# Reshaping an antibody interface on a ribonuclease P protein

The starting design was an antibody Fv seated across a short helix and neighbouring strands and loops of the ribonuclease P protein component from Eggerthellaceae. Every structure and binding outcome here was predicted by computer, and none was measured in an experiment.

Target sequence: MRNTIKSSTEISSIFTHGKRYNTSGMTLIVLDAQHGPSGRVAFIAGKKNGNAVWRNAAKRRMRALCADFGGSISGLDIVFLAKRRILQLPYQKLQNEGMKIMRSLRKEEAQRNEQEA

Starting design: VH: DVQLQESGPSLVKPSQTLSLTCSVTGDSISSGSWSWIRKFPGNRLEYMGYVNAEGTTFYNPSLKSRISITRDTSKNQYYLDLNSVTTEDTATYYCANGQLRYWGQGTLVTVSA VL: DIVLTQSPATLSVTPGNSVSLSCRASQSVSNFLHWYQQKSHESPRLLIKYASTRASGIPSRFRGRGRGTRFRLSINSVETEDFGMYFCQQSLNNPFTFGGGTKLEIK

Structure prediction before any mutation:
């Protein structure tokens, strides 16, 4: 919860310059951490994809998935952006796809921090 | 590891179009944001613009619509065109990612008659 | 455009001594201020991102501080490989802008 990205300027930077990692139900948009060394996350469901009920449900699903992935990643800002179909896909499919991305990101960050002199 | 490499002519005549290519390895250009920067004689750096993952561009207003940044995702390359160059466009041109963390080696372009 | 003013323009130092470089913004850039090193015949190298966070692989002798309009880069115990140009850059507003640079040279 305290690892949440709150600044609209920081969110805009992520959307403008962040690296996309697509899954069937959501996109992870990743940028180097913009505030301190701790990792942060945000959950975004666009108004174009659904009403308030859908948006709240999509965000709840992404929060649950993020918890399954182990939460934020030190050194990174990550936006979880819902696709329209996120609530129509099996949870396990979303979990498997997102876990692959999050594990790869953690490995890269750990290697970067440990191997630099 | 992301690597960027500029290529193109080193000499361009005034009034012509300066055209450069940035080749990217180690990452897909379709997923991120990509920039051009130039460094003039005398160590002044100028941010020229970007193209992002959605294909949206930003151009520095100082370039007065002379600039175009495009990409070819099938070749993993993006491109700088600078029209109607003058000797004042002589600079080392760099490609870089959107956060300016990874830079190419730079290429000197001289504009001379 | 946000103007970044670096001082001094040139800084002469004996290796082993410490230095501090200044960057001042014409309006607040919050913490969206970054520091780069550029040695002769090389591309810029990111040192400090977001005012105070060292980039990966950057030695701890490099430290950044500041917020808003006033920023400093400190180099403790300057080493011979540290000589070169240093630039600040803001990323709050488009277009991104760079400072005029500080040349760090051997005394």
């Amino acid at each position: 919860m305290r690892n949440t990205i709150k600044s609209s300027t920081e969110i805009s930077s992520i959307f403008t310059h962040g690296k996309r990692y697509n899954t069937s139900g959501m996109t992870l948009i990743v940028l180097d951490a913009q505030h301190g060394p701790s990792g942060r996350v945000a959950f975004i469901a666009g108004k174009k994809n659904g009403n308030a009920v859908w948006r709240n449900a999509a965000k709840r699903r992404m929060r649950a998935l993020c918890a399954d992935f182990g939460g934020s990643i030190s050194g990174l800002d990550i936006v979880f952006l819902a696709k329209r179909r996120i609530l129509q896909l099996p949870y396990q499919k979303l979990q498997n796809e997102g876990m692959k991305i999050m594990r790869s990101l953690r490995k890269e960050e750990a290697q970067r921090n440990e191997q630099e002199a | 590891d992301v690597q960027l490499q500029e290529s193109g002519p080193s000499l361009v005549k005034p009034s012509q179009t300066l055209s450069l290519t940035c080749s990217v390895t180690g990452d897909s250009i379709s997923s991120g944001s990509w920039s051009w920067i130039r460094k003039f004689p005398g160590n002044r750096l100028e941010y020229m613009g970007y193209v992002n993952a959605e294909g949206t561009t930003f151009y520095n207003p100082s370039l007065k619509s002379r600039i175009s940044i495009t990409r070819d995702t099938s070749k993993n390359q993006y491109y700088l065109d600078l029209n109607s160059v003058t000797t004042e466009d002589t600079a080392t041109y760099y490609c870089a990612n959107g956060q300016l963390r990874y830079w190419g080696q730079g290429t000197l372009v001289t504009v001379s008659a | 455009d946000i103007v970044l003013t670096q001082s001094p323009a040139t800084l002469s130092v004996t290796p082993g001594n410490s230095v501090s470089l200044s960057c001042r913004a014409s309006q607040s850039v919050s913490n969206f201020l970054h520091w780069y090193q550029q040695k002769s015949h090389e591309s810029p190298r990111l040192l400090i991102k977001y005012a105070s966070t060292r980039a990966s692989g950057i030695p701890s002798r490099f430290r950044g501080r500041g917020r808003g309009t006033r920023f400093r880069l400190s180099i403790n115990s300057v080493e011979t490989e540290d000589f070169g140009m240093y630039f600040c850059q803001q990323s709050l507003n488009n277009p991104f802008t760079f400072g005029g640079g500080t040349k760090l040279e051997i005394k």

Numbering runs sequentially along each chain. H: and L: mark the antibody's heavy and light chains, and residues without a prefix, such as H17 and L31, belong to the target.

The heavy chain covered T16, H17, K19 and R20, while its CDR-H3 reached L31, D32 and R112. The light chain lay along D32 to Q34 and also touched T9, H17 and R112. Each variant was built on the best design so far and replaced it only if predicted to bind better.

## Variant 1

The mutations were N to I at position H:52, which grazed T16, and S to D at position L:56, which rested against R112. The prediction flagged a possible affinity loss.

The antibody adopted a different pose, with H:I52 against Q95, N96 and M99 and L:D56 lacking any steady contact. Because the whole binder moved, neither mutation could be judged locally.

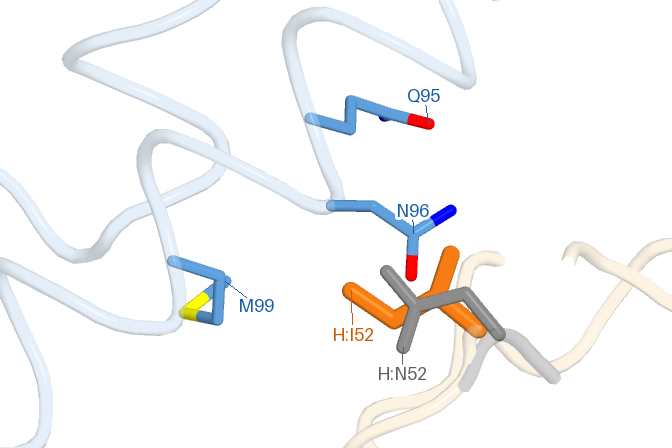
N to I at position H:52, with the designs superimposed near Q95, N96 and M99, showing the old side chain in gray, the new one in orange and target residues in blue. The close-ups each come from a single predicted structure, whose polar contacts are dashed; some don't hold up in repeat predictions, and the text doesn't count them.

## Variant 2

A to G at position H:53 removed a methyl group lying against R20, and Y to F at position L:50 altered the ring on A33 and Q34. Neither this variant nor the starting design was predicted to be the better binder.

H:G53 lost touch with R20, but H:E54 packed there instead, and a backbone hydrogen bond shifted from R20 to G18. L:F50 kept the tyrosine's contacts, suggesting that the hydroxyl mattered little.

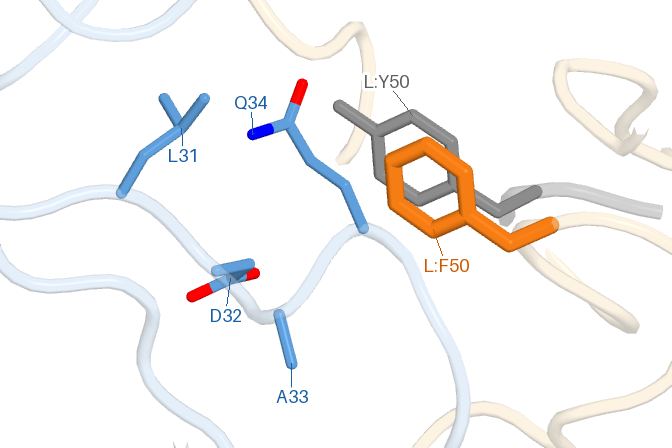
Y to F at position L:50, beside L31, D32, A33 and Q34.

## Variant 3

A to D at position H:53, next to R20, came with R to P at position H:101, which formed a salt bridge with D32 and lay against R112. After these mutations, the binder was expected to bind much more loosely.

No reliable pose emerged. Aspartate might seem a natural partner for R20, but any benefit could have been masked by proline, which cannot form a salt bridge and constrains the backbone.

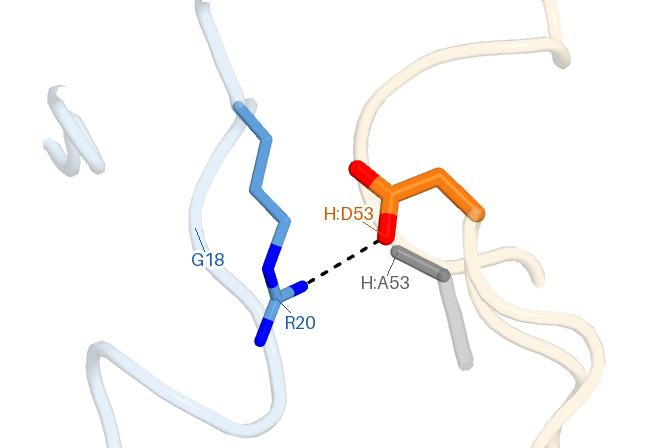
A to D at position H:53, near G18 and R20.

## Variant 4

D to Y at position H:27 replaced a salt-bridge partner of K19, and N to Y at position L:31 replaced a residue hydrogen-bonded to the Q34 backbone. The pair drew a flag for a possible loss of predicted affinity.

H:Y27 still touched K19, without the charge pairing. L:Y31 gave up Q34 to hydrogen-bond with E10 and lean on H35, while packing around R20 thinned. The losses may have outweighed the new contacts.

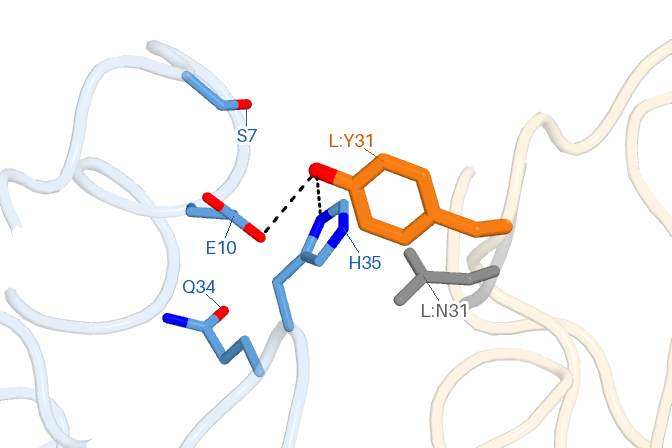
N to Y at position L:31, among S7, E10, Q34 and H35.

## Variant 5

This variant combined Q to K at position H:99, which touched L31, with Y to S at position L:50, which covered A33 and Q34. Of the two designs, the starting one was by far the better predicted binder.

The variant could not be placed with confidence. A charge beside hydrophobic L31, the missing ring, or both may have been responsible.

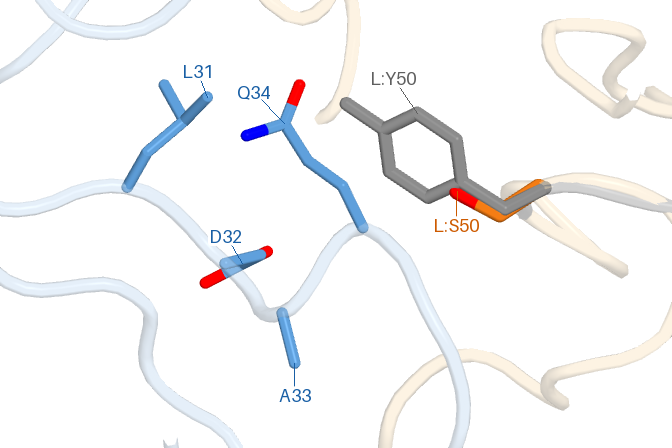
Y to S at position L:50, with the designs superimposed beside L31 to Q34.

## Variant 6

The only mutation was F to Y at position L:96, whose ring lay against H17. Afterwards the binder was predicted to bind tighter, and it became the best design so far.

L:Y96 hydrogen-bonded to H17. Histidine is both aromatic and polar, so adding a hydroxyl probably supplied a suitable partner without sacrificing the ring.

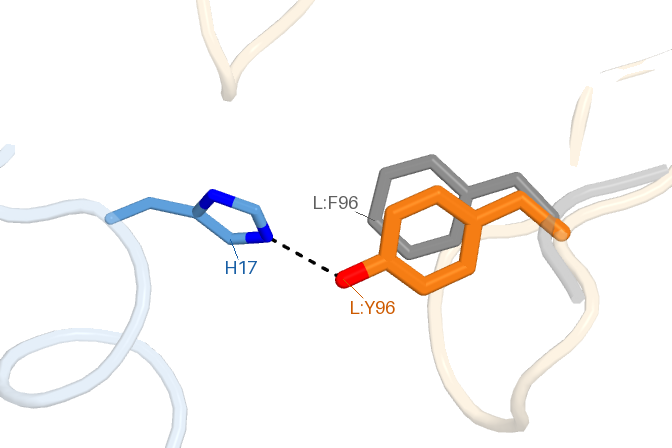
F to Y at position L:96, next to H17.

## Variant 7

G to D at position H:98, which only brushed H17, accompanied R to Y at position H:101, the partner of D32. The prediction flagged a possible large affinity loss.

No dependable pose was found. Aspartate may have crowded the space near H17, although its effect could not be separated from the tyrosine's.

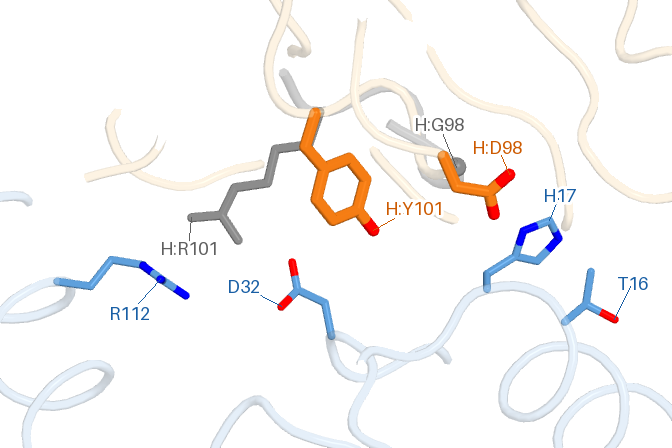
G to D at position H:98 and R to Y at position H:101, with T16, H17, D32 and R112.

## Variant 8

R to S at position H:101 removed the arginine paired with D32, and Y to P at position L:96 removed the tyrosine bonded to H17. Variant 6 was the better predicted binder by a wide margin.

The new variant had no convincing pose. Stripping polar contacts from two sites at once plausibly left too little to anchor it.

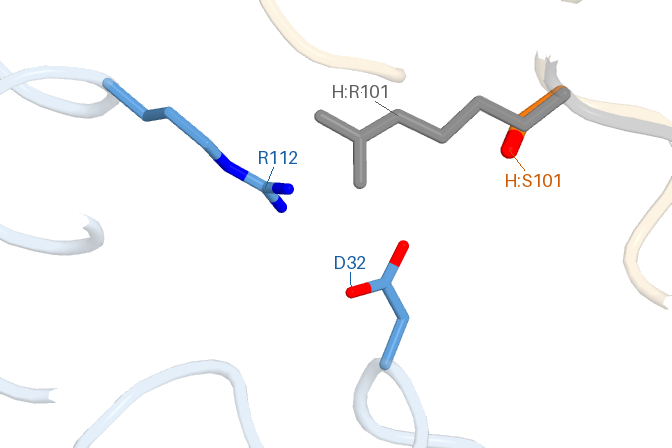
R to S at position H:101, near D32 and R112.

## Variant 9

The mutations were Q to P at position H:99, against L31, and R to D at position H:101, which bridged to D32 near the positive R112. After both, the binder was expected to bind about as before, so variant 6 stayed.

H:P99 packed against H17, while H:D101 sat near the similarly charged D32. The contacts did not readily explain this tolerance, but the salt bridge was evidently dispensable in this combination.

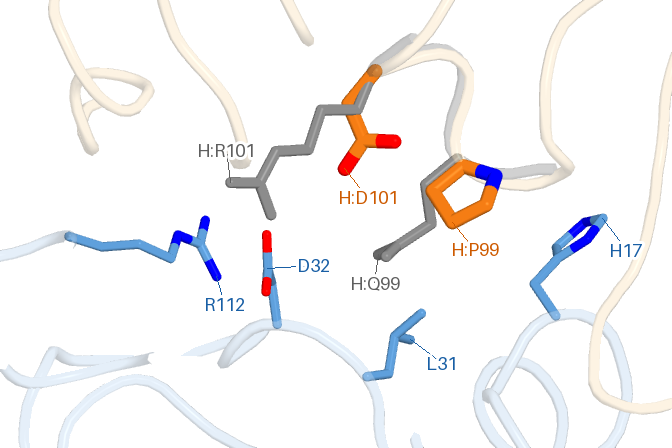
Q to P at position H:99 and R to D at position H:101, with H17, L31, D32 and R112.

## Variant 10

G to R at position H:32, which skimmed G18, was paired with N to H at position L:31, which bonded to the Q34 backbone. The prediction flagged a possible affinity gain, making this the best design so far.

L:H31 kept the Q34 bond and added one to E10, whereas tyrosine had traded one for the other. H:R32 packed against K19 despite their like charges, and H:S31 also touched K19. Either mutation, or both, could have helped.

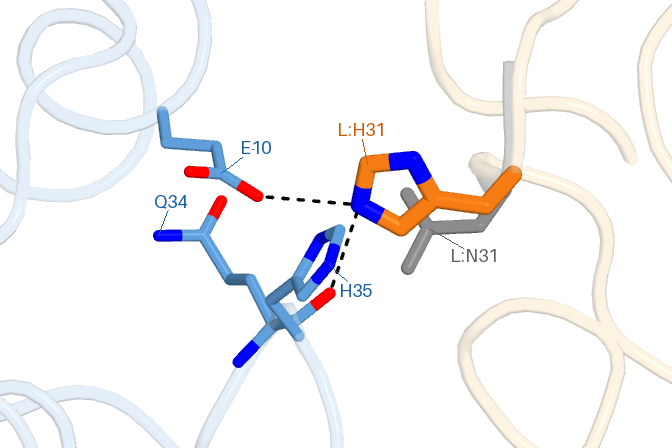
N to H at position L:31, with E10, Q34 and H35.

## Variant 11

S to Q at position H:31 changed a residue that touched K19 and bonded backbone to backbone with R20. Q to L at position H:99 changed the one against L31. Compared with variant 10, this was the better predicted binder, and it was carried forward.

H:Q31 retained the serine's contacts and added a side-chain hydrogen bond to the R20 backbone. H:L99 spanned H17 and L31, a plausible fit for a nonpolar side chain. Their separate contributions remained unknown.

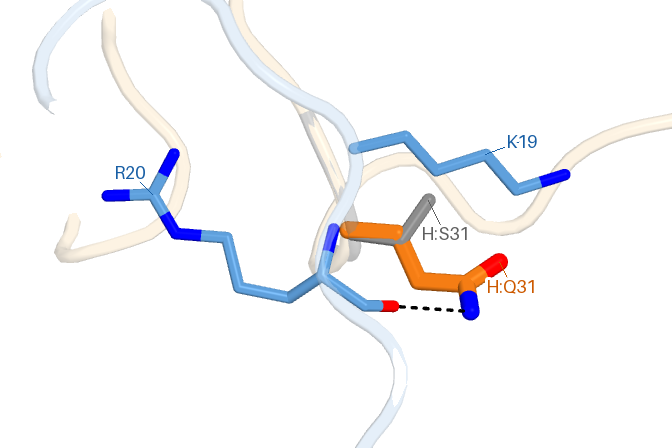
S to Q at position H:31, alongside K19 and R20.

## Variant 12

S to N at position H:33, which touched and hydrogen-bonded to H17, came with R to M at position H:101, opposite D32. With these mutations, the binder was predicted to bind far more loosely.

It settled into no trustworthy pose. Asparagine may have been too large beside H17, though the salt-bridging arginine was also gone.

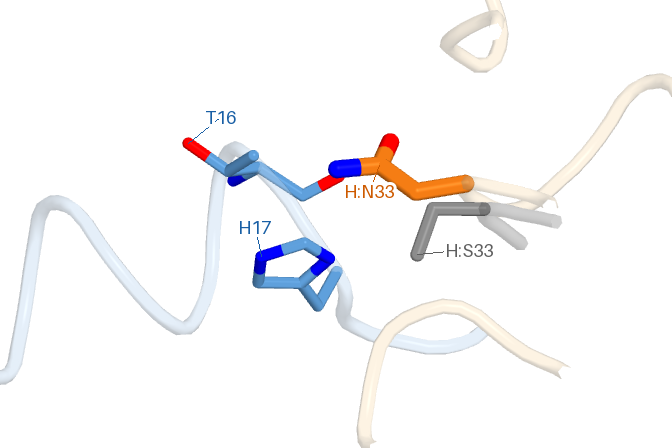
S to N at position H:33, with the designs superimposed near T16 and H17.

## Variant 13

L to G at position H:99 removed the side chain lying across H17 and L31. This mutation was flagged for a possible steep fall in predicted affinity.

The pose became uncertain. Glutamine, proline and leucine had all provided packing here, whereas glycine probably left a gap and made the loop more flexible.

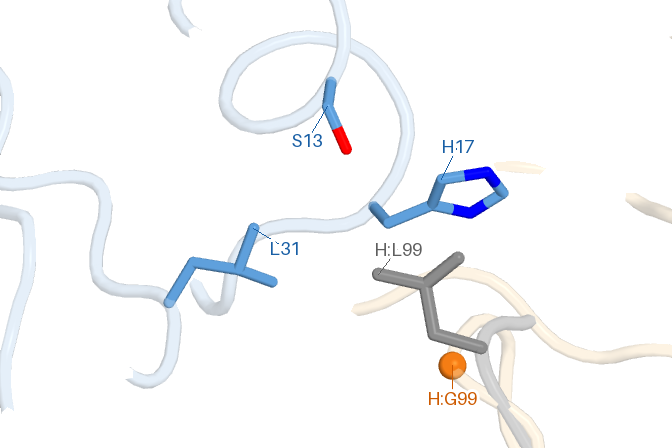
L to G at position H:99, with the designs superimposed near S13, H17 and L31.

## Variant 14

Y to R at position H:50 replaced the ring against T16 and H17. S to D at position L:56 replaced a serine that now touched R112 and hydrogen-bonded to Q115. Of the two designs, variant 11 was much the stronger predicted binder.

No confident placement was obtained. Arginine may have been a poor substitute for the ring, but L:D56 had also appeared in variant 1 and could have shared the blame.

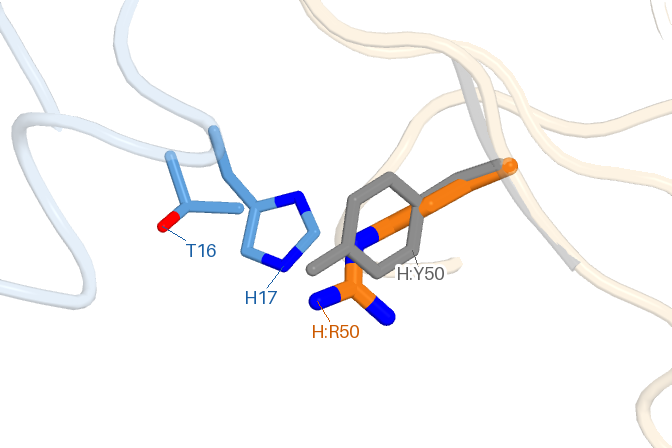
Y to R at position H:50, with the designs superimposed near T16 and H17.

## Variant 15

Y to T at position H:50 changed the residue against T16 and H17 on its own. After this mutation, the binder was expected to bind much more weakly.

H:T50 scarcely reached H17. H:F58 picked up contact with T16, but H:Q31 lost its side-chain bond to R20. Threonine was probably too short to replace the ring's broad surface.

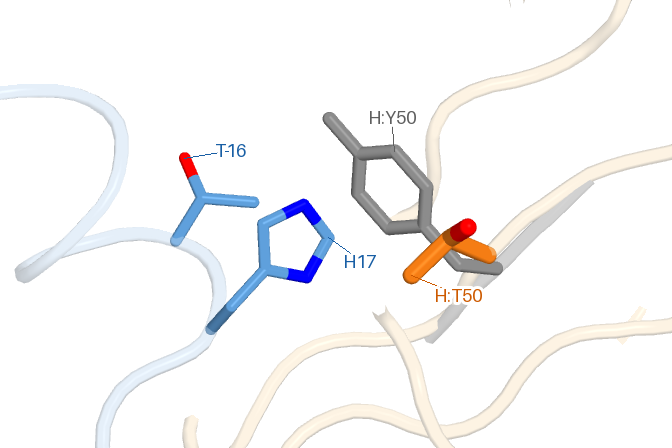
Y to T at position H:50, facing T16 and H17.

## Variant 16

The single mutation was Y to L at position L:50, which covered A33 and Q34. The prediction flagged a possible large drop in affinity.

L:L50 kept Q34 but lost A33. The bond from L:H31 to E10 and the packing of L:K49 on D32 also disappeared. Given the tolerance of phenylalanine in variant 2, this site seemed to need a flat ring rather than hydrophobicity alone.

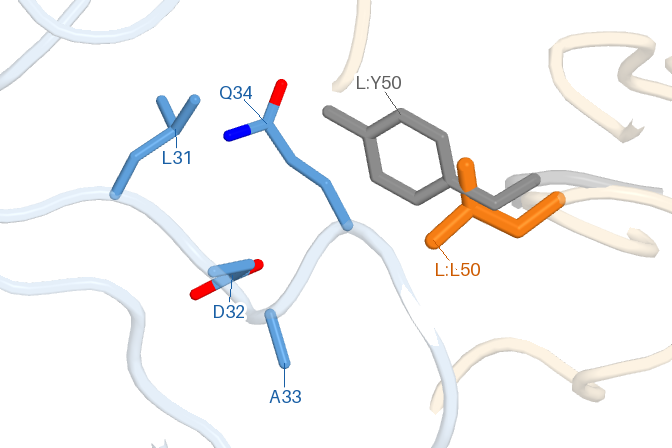
Y to L at position L:50, beside L31, D32, A33 and Q34.

## Variant 17

S to T at position H:33, bonded to H17, was combined with A to Y at position H:53, against R20. Neither this design nor variant 11 was predicted to have the edge, so variant 11 remained.

H:T33 still touched H17 but hydrogen-bonded to the T16 backbone instead. H:Y53 lay against R20, while H:E54 lost its salt bridge there. These exchanges may have roughly cancelled.

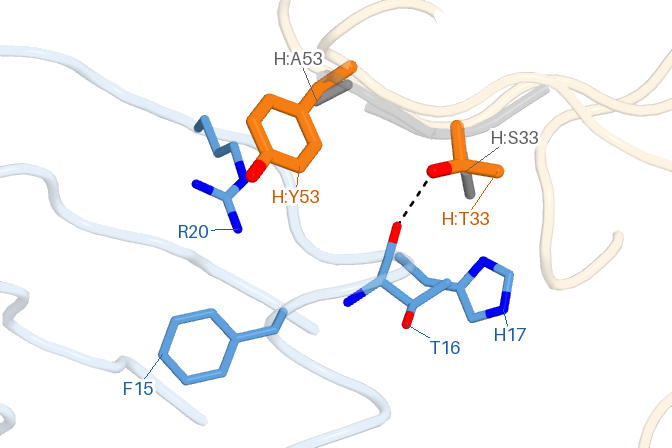
S to T at position H:33 and A to Y at position H:53, with F15, T16, H17 and R20.

## Variant 18

The mutations were S to H at position H:33, a partner of H17, and Y to F at position L:50, over A33 and Q34. After them, the binder was predicted to bind much more loosely.

No reliable pose remained. Since L:F50 had been tolerated in an earlier background, crowding by H:H33 was the likelier cause, though it was not tested alone.

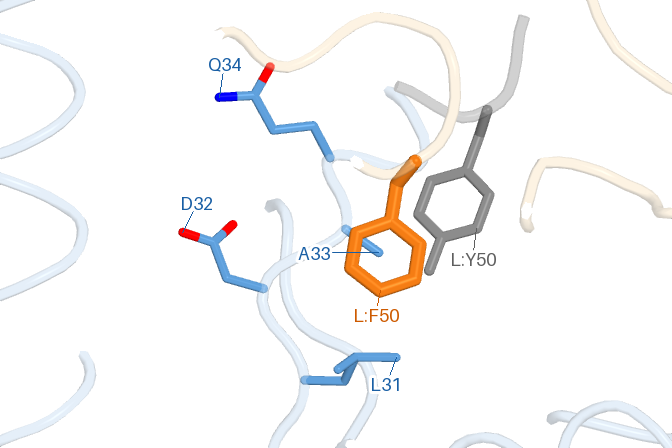
Y to F at position L:50, near L31 to Q34.

## What the target favors

The best design overall was variant 11, which carried H:Q31, H:R32, H:L99, L:H31 and L:Y96. It had a confidently modelled interface and was predicted to bind far better than the start.

Final design: VH: DVQLQESGPSLVKPSQTLSLTCSVTGDSISQRSWSWIRKFPGNRLEYMGYVNAEGTTFYNPSLKSRISITRDTSKNQYYLDLNSVTTEDTATYYCANGLLRYWGQGTLVTVSA VL: DIVLTQSPATLSVTPGNSVSLSCRASQSVSHFLHWYQQKSHESPRLLIKYASTRASGIPSRFRGRGRGTRFRLSINSVETEDFGMYFCQQSLNNPYTFGGGTKLEIK

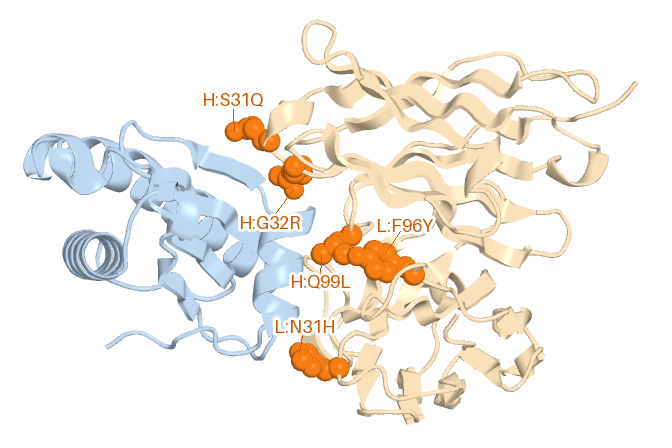
The final complex, with the target in pale blue, the binder in pale orange and side chains that differ from the start as orange spheres.

The predictions favored surrounding H17 with close-fitting side chains: a large ring at H:50, a hydrogen-bonding tyrosine at L:96, and a packing residue such as leucine at H:99 that also reached L31. Small serine or threonine suited H:33. Over A33 and Q34, they favored an aromatic ring at L:50.

Support for the surrounding positions came from paired mutations and was less certain. The best design used histidine at L:31 to link E10 and Q34, glutamine at H:31 to bond to the R20 backbone, and arginine at H:32 to pack against K19. It kept acidic H:D27 and H:E54 opposite K19 and R20, and basic H:R101 and L:K49 opposite D32. Four of the five variants that replaced H:R101 fared far worse in the predictions, but all carried another mutation, and one charge reversal was tolerated.

The predictions argued most clearly against glycine at H:99, threonine at H:50 and leucine at L:50, and more tentatively against larger residues at H:33 and aspartate at L:56. Overall, they favored preserving the central packing while adding hydrogen bonds to nearby target groups.